# Editing a minibinder against an actinomycete VOC family protein

The target is a VOC family protein from Actinomycetes, possibly a single domain of it. Its site combines strands and loops, with exposed aromatic side chains among charged ones.

Target sequence: MERTPERPWLIRAFHNMIPAPRPAQRAREEESDEEPAVDGATVRPKLRHLAIVARDPEQLARFYTSVFAMELFHRDPDGSCFLSDGYLSLALIKHRLDGDIPVGMNHFGFHITDTAATSEALAAAGTPKPAERFTNRPFAEYRAMDPEGNWFDLSEHGFGGRRAQSGSAGRG

The 74-residue starting minibinder: GEEYYSFDEALAVARRYLAEKDPRLRNPNRFMEAINEVFKELKKRLGPELVESLQGYAPKAALLEALDAYLARR

In silico complex, binder last:
């Protein structure tokens, strides 16, 4: 069952705000420093993804859903769980003993609008060329490094779990 | 264990394996150049239908073969 975009916390936050229509209309009517970007065609990259390697992704998924009201929108067959708060995709990647990935924070990701332009900017900054995943998946299409070797994903399609996006799953 | 690495696992295994065989590949730029060639070789060995069906997972044996092929060409 797809959760409707009703937001109980929005009702409680109503206390000090000008009454507004639905949140998307409210975002346009509330004075802000910039126009909201349109998903899939945004002109500015956005930090939209975090991935944690977890010993027990199901337990962590229950923690984040119960404490922070995040929505579980996808599970991988290996037990990994993918959560969202409507803007950020949080991947809880199953830790495997024969894998060479430590428990903890693993990578982050940017939703971008122009992969070629981003790749040129990375090259101009002296960072390595992004590695393409060896499949043509529409999510997390490229993996890159910052100058200190921190991993991040680049995706023109986003990471899933956003209310304005199609129902496709995000992956880390 | 598993017969496949996830994408993140493939990157970690490749980083360790390449650095053990050629310590210069610890350098981020050299590593990323290497991994791009290794993934290109892996895709070639697997073919487009299998690559699509694997959804980003890498068969362990094929990844090791692609790594060795890359190292042999150097």
């Amino acid at each position: 069952m797809e959760r409707t975009p009703e937001r109980p916390w929005l009702i409680r936050a109503f206390h000090n705000m000008i009454p507004a229509p639905r949140p998307a209309q409210r975002a346009r009517e509330e004075e802000s420093d910039e126009e909201p970007a349109v998903d899939g065609a945004t002109v500015r990259p956005k930090l939209r993804h975090l991935a944690i390697v977890a010993r027990d992704p199901e337990q962590l998924a229950r923690f984040y859903t119960s404490v922070f009201a995040m929505e579980l929108f996808h599970r991988d067959p290996d037990g990994s769980c993918f959560l969202s708060d409507g803007y950020l995709s949080l991947a809880l990647i199953k830790h495997r003993l024969d894998g060479d990935i430590p428990v903890g924070m693993n990578h982050f990701g940017f939703h971008i609008t122009d992969t070629a332009a981003t790749s040129e900017a990375l090259a101009a900054a002296g960072t390595p060329k992004p590695a393409e995943r060896f499949t043509n998946r529409p999510f997390a299409e490229y993996r890159a490094m910052d100058p200190e070797g921190n991993w991040f994903d680049l995706s023109e399609h986003g990471f899933g779990g956003r209310r304005a996006q199609s129902g496709s799953a995000g992956r880390g | 264990g598993e017969e496949y690495y996830s994408f993140d696992e493939a990157l970690a295994v490749a980083r360790r394996y390449l650095a053990e065989k050629d310590p210069r590949l610890r350098n981020p730029n050299r590593f990323m150049e290497a991994i791009n060639e290794v993934f290109k070789e892996l895709k070639k060995r697997l073919g487009p239908e299998l690559v699509e069906s694997l959804q980003g997972y890498a068969p362990k044996a094929a990844l090791l073969e692609a790594l060795d092929a890359y190292l042999a060409r150097r």

All structures and binding effects here are computed, and none is measured.

At the start, binder helix 1 lies against target Arg143, Trp151 and the stretch from Arg96 to Ile101. Helix 2 covers target Met145 and the loop from Pro128 to Phe134. Each variant is made from the baseline, the best design so far.

## 1. Leu11Glu + Arg15Lys

With Leu11Glu + Arg15Lys, the binder is predicted to bind far more weakly than the baseline. On helix 1, Leu11 rests against target Arg143 and Trp151, while Arg15 only grazes the surface. The variant has no reliable placement. A carboxylate beside the tryptophan seems the likelier problem, but the edits are not separated.

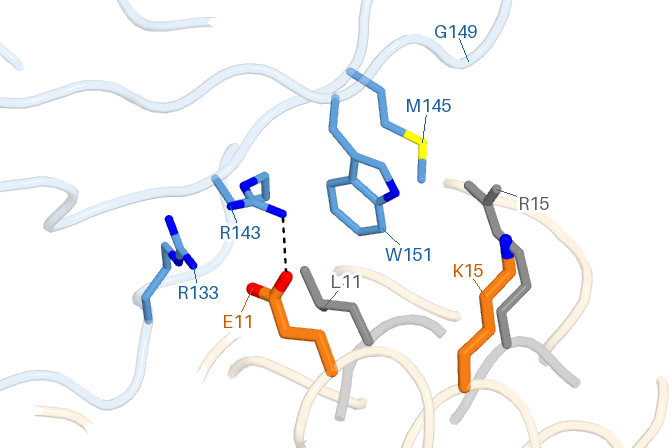
Leu11Glu + Arg15Lys, with old side chains gray, new ones orange, and target residues including Arg143 and Trp151 blue. Throughout, dashed lines are the polar contacts of just the one model drawn; some don't hold up in repeat predictions, and the text doesn't count them.

## 2. Leu11Ala + Phe31Trp + Leu42Tyr + Glu52Ser

Against the baseline, this variant is modelled as much weaker. Binder Leu11 and Phe31 normally share target Trp151, Leu42 meets target Phe134, and Glu52 is peripheral. No dependable pose emerges. Shrinking one hydrophobic side chain while enlarging two others plausibly spoils the fit.

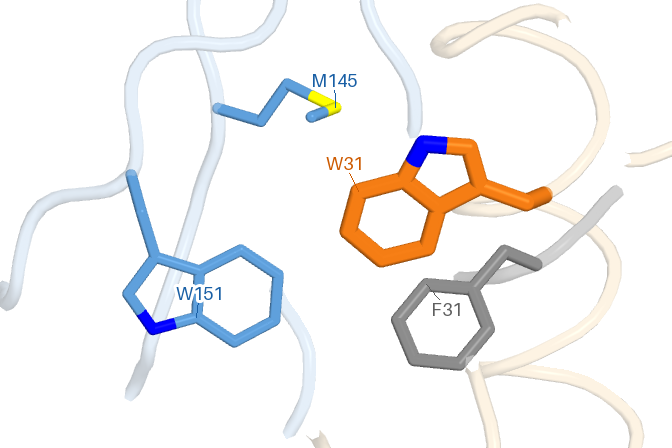
Phe31Trp beside target Met145 and Trp151.

## 3. Phe7Asp

Phe7Asp is predicted to be strongly affinity-reducing. The helix 1 phenylalanine lies against target Arg133 and Arg143. An acid might seem a natural partner for them, yet the variant cannot be placed with confidence. I infer that these arginines offer a packing surface, suited to a broad ring and poorly served by a short carboxylate.

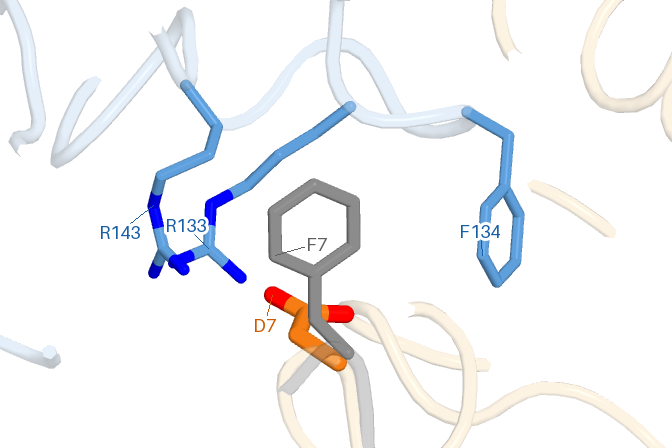
Phe7Asp, overlaid on the earlier pose, with target Arg133, Phe134 and Arg143.

## 4. Val51Tyr

The computed interaction suffers with Val51Tyr. This binder loop valine touches target Phe134. Tyrosine may be too bulky there, although the variant's pose is too uncertain to show a clash.

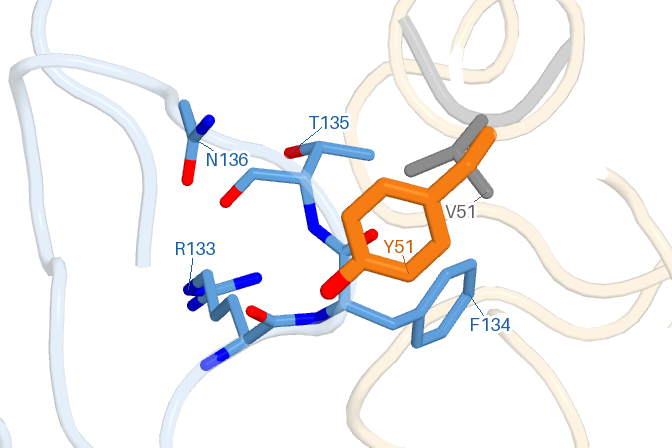
Val51Tyr, overlaid on the earlier pose, near target Phe134, Thr135 and Asn136.

## 5. Phe39Tyr

With Phe39Tyr, the modelled complex seems more loosely bound. Phe39, on helix 2, also contacts target Phe134. The edit adds only a hydroxyl, which could be costly to bury without a partner, but there is no trustworthy pose to check.

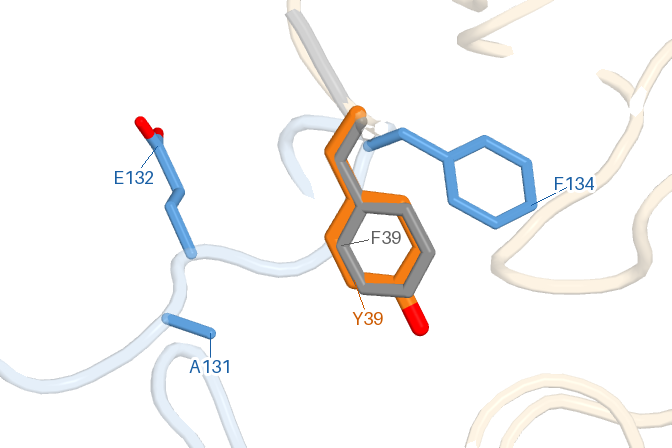
Phe39Tyr, overlaid on the earlier pose, near target Ala131, Glu132 and Phe134.

## 6. Asn29Gln

The Asn29Gln binder is predicted to bind far more strongly than the baseline. This helix 2 residue stays against target Pro128 and now hydrogen-bonds to the backbone of Gly126, presumably because the extra methylene extends the amide's reach.

Elsewhere, binder Phe7 gains target Phe134, and binder Asn36 and Tyr57 bond to the target's Glu132 backbone and Asp76, respectively. Some contacts go, including binder Lys43's salt bridge, so the benefit may not be purely local. Asn29Gln is carried forward.

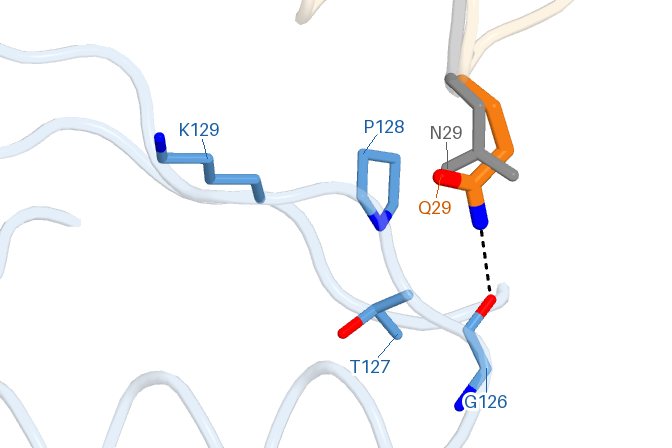
Asn29Gln, with the earlier binder overlaid on the variant's pose, near target Gly126 and Pro128.

## 7. Asp8Glu + Val13Ile + Phe39Leu + Leu42Ala

Compared with the new baseline, this variant is computed to bind much more weakly. Binder Glu8 preserves the salt bridge to target Arg143 but loses the hydrogen bond to His107, and position 13 loses a marginal contact. Binder Leu39 still reaches target Phe134, whereas Ala42 hardly does. Thinner packing around that ring may contribute, as may the loss of binder Asn36's previous bonds to the target backbone.

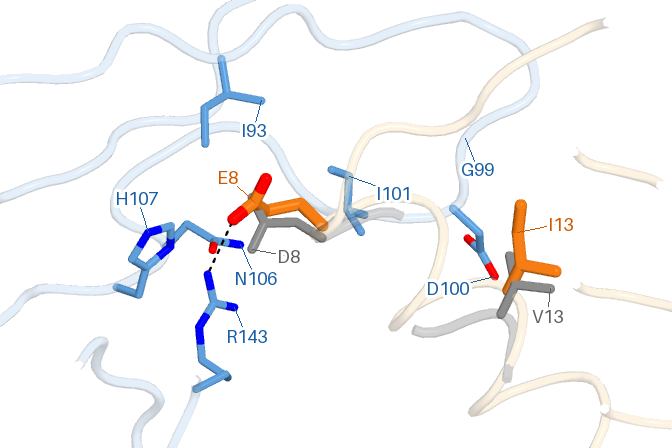
Asp8Glu + Val13Ile with target Ile93, Asp100, His107 and Arg143.

## 8. Glu20Arg + Asn36Ser + Glu49Leu + Gly56Ser

This combination is predicted to be affinity-enhancing. In the binder loop, Ser56 hydrogen-bonds to target Arg133 and Thr135, where glycine made only glancing contact. On helix 2, Ser36 gives up asparagine's bonds to the backbone of target Pro130 and Glu132. Positions 20 and 49 have no persistent contact before or after. Ser56 is a tempting explanation, but it is not isolated. All four edits join the baseline.

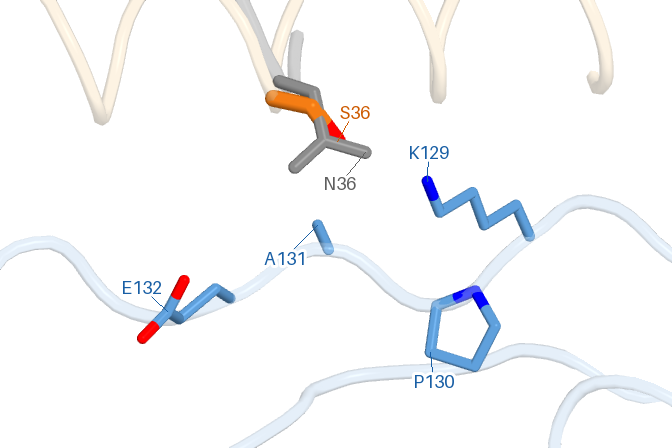
Asn36Ser beside target Pro130, Ala131 and Glu132.

## 9. Phe39Leu + Val51Glu + Ser56Asp + Ala58Val

The predicted interaction suffers with these edits. Binder Asp56 trades serine's hydrogen bonds for salt bridges to target Arg133 and Arg137, and Glu51 trades packing for a hydrogen bond to target Asn136. Binder Leu39 and Val58 remain on target Phe134. The contacts look reasonable and do not explain the loss.

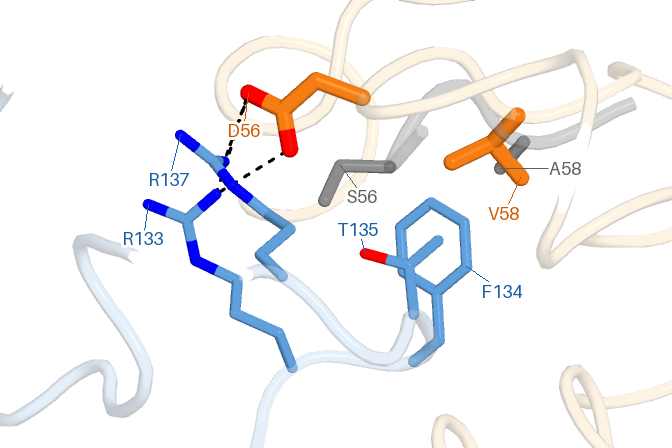
Ser56Asp + Ala58Val with target Arg133, Phe134 and Arg137.

## 10. Phe7Ile + Asp8Ser + Ile35Ser + Gln55His

With this set, the modelled complex seems far more loosely bound. In the baseline, binder Phe7 and Asp8 both engage target Arg143, while Ile35 and Gln55 only brush the target. The variant finds no convincing pose. Removing the ring and its neighbouring charge together probably undermines helix 1's hold.

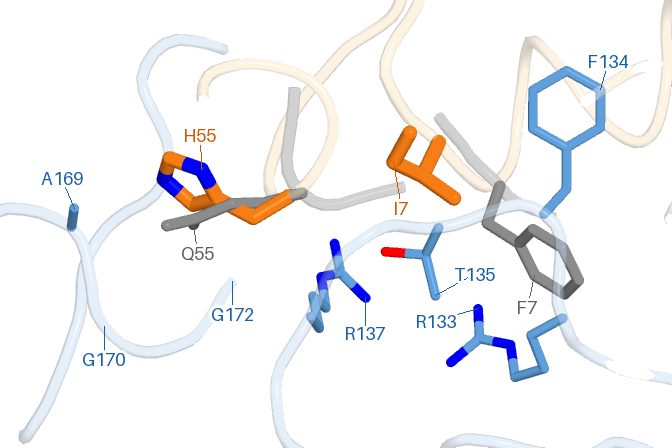
Gln55His + Phe7Ile near target Arg133, Phe134, Thr135 and Arg137.

## 11. Met32Leu + Ala58Val

The Met32Leu + Ala58Val binder is expected to bind far more weakly than the baseline. Leu32, on helix 2, retains target Pro128, Met145 and Trp151, and Val58, on strand 2, retains target Phe134. However, the pose moves and binder Asp8 loses its bond to target His107. Perhaps the branched replacements can keep these partners only by displacing the binder.

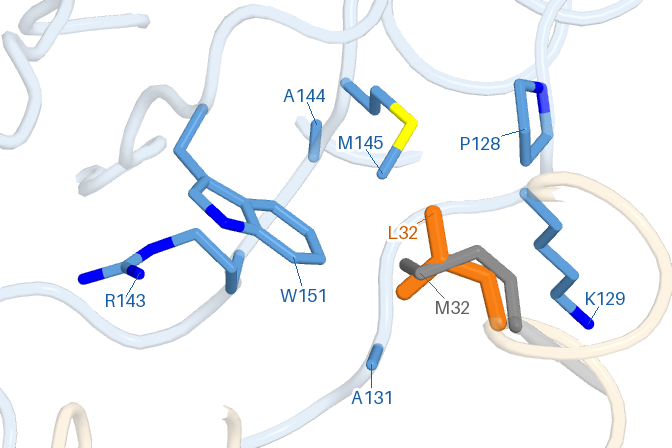
Met32Leu among target Pro128, Met145 and Trp151.

## 12. Glu9Trp + Leu11Tyr

Set against the baseline, this pair gives much weaker predicted binding. Binder Trp9 gains a hydrogen bond to the backbone of target Lys94 but forfeits glutamate's salt bridge to Arg96. Tyr11 keeps leucine's partners. The binder shifts and its Met32 leaves target Trp151, suggesting that the larger rings do not fit the original arrangement.

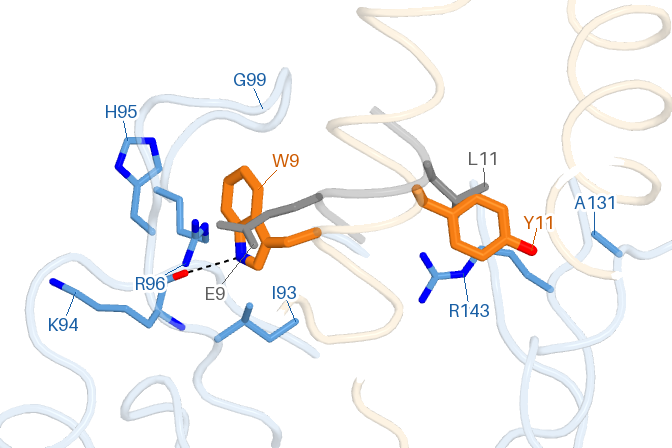
Glu9Trp + Leu11Tyr with target Lys94, Arg96 and Arg143.

## 13. Tyr5Phe + Phe7Leu + Leu42Ala + Ser56Ala

These edits are computed to be strongly affinity-reducing. In the baseline, binder Tyr5 touches target Gly99, Phe7 and Leu42 meet target Phe134, and Ser56 supplies hydrogen bonds. The variant's placement is unreliable, but smaller hydrophobic side chains and the missing serine hydroxyl could all loosen the grip on the Phe134 loop.

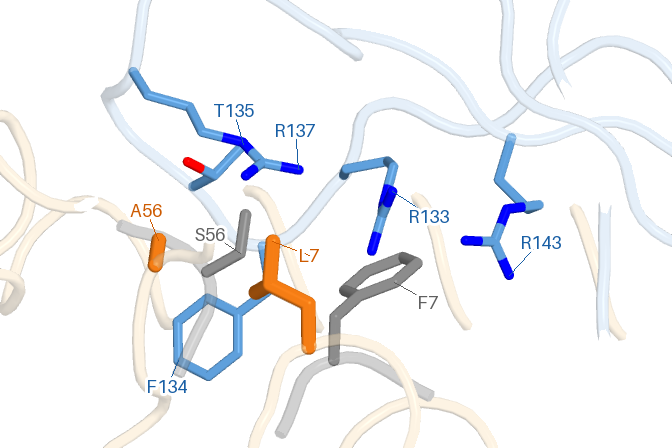
Phe7Leu + Ser56Ala near target Arg133, Phe134, Thr135 and Arg143.

## 14. Glu9Gln + Tyr57His

The modelled interaction suffers with Glu9Gln + Tyr57His. Binder Gln9 packs as glutamate did, but cannot form the salt bridge to target Arg96. On strand 2, the shorter His57 loses tyrosine's hydrogen bonds to target Asp76 and Asp78. Either loss could account for the result.

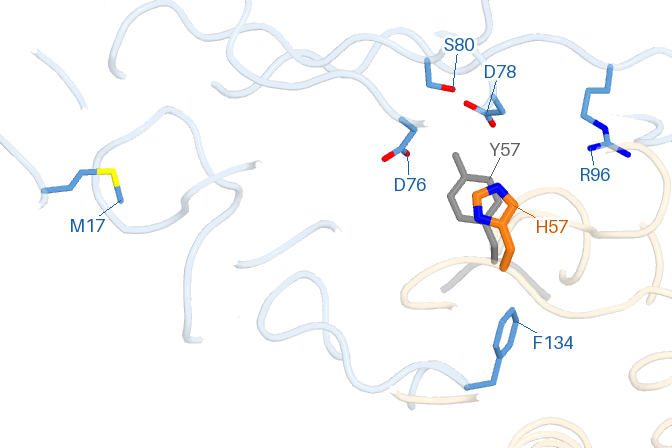
Tyr57His near target Met17, Asp76 and Asp78.

## 15. Glu52Leu + Leu54Asn

With Glu52Leu + Leu54Asn, the predicted complex seems more tightly bound. Both loop positions previously just skimmed the target. Now the Leu52 backbone hydrogen-bonds to target His74, while Asn54 lies against target His74 and Phe82 and bonds through its backbone to Asp76 and Arg137. Binder Gln55 also gains bonds to target Asp76. So much main-chain involvement suggests that the loop has settled differently. Both edits are kept.

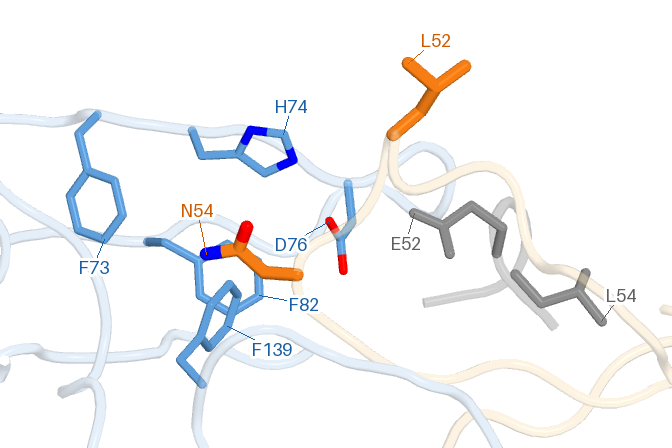
Leu54Asn + Glu52Leu, with the earlier binder overlaid on the variant's pose, near target His74, Asp76 and Phe82.

## The final design and what the target wants

The best design is variant 15, carrying Glu20Arg + Asn29Gln + Asn36Ser + Glu49Leu + Glu52Leu + Leu54Asn + Gly56Ser. It is predicted to bind far better than the start, with a confidently modelled interface.

Final sequence: GEEYYSFDEALAVARRYLARKDPRLRNPQRFMEAISEVFKELKKRLGPLLVLSNQSYAPKAALLEALDAYLARR

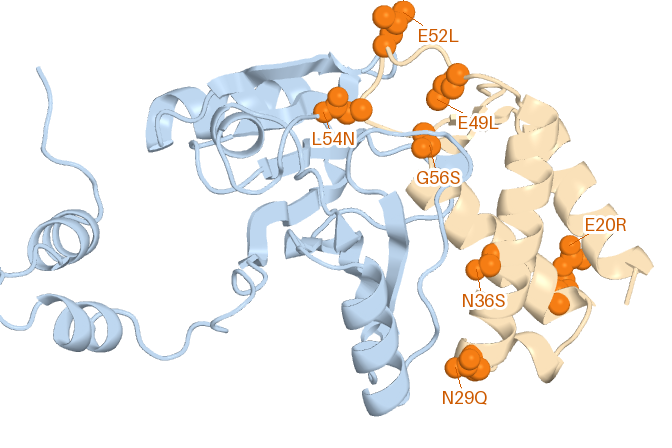
The final complex, with the target pale blue, the binder pale orange, and side chains that differ from the start as orange spheres.

The predictions favor closely fitted hydrophobic packing at two patches. Target Phe134 is surrounded by binder Phe7, Ala10, Phe39, Leu42 and Ala58, and target Trp151 by binder Leu11, Phe31 and Met32. Single edits support phenylalanine over aspartate at 7 and over tyrosine at 39, and valine over tyrosine at 51.

Around these patches, they favor polar groups with suitable reach. Glutamine at binder position 29 is the clearest case. Grouped edits, which are weaker evidence, support acids at 8 and 9 facing target Arg143 and Arg96, tyrosine at 57 facing target Asp76 and Asp78, and a binder loop carrying Leu52, Asn54 and Ser56.

They disfavor combinations that shrink, enlarge or charge the hydrophobic side chains at binder positions 11 and 42, or that add branching at 32 and 58. Even new salt bridges or an unchanged set of neighbours can accompany weaker predicted binding, so each edit needs judging against the whole interface.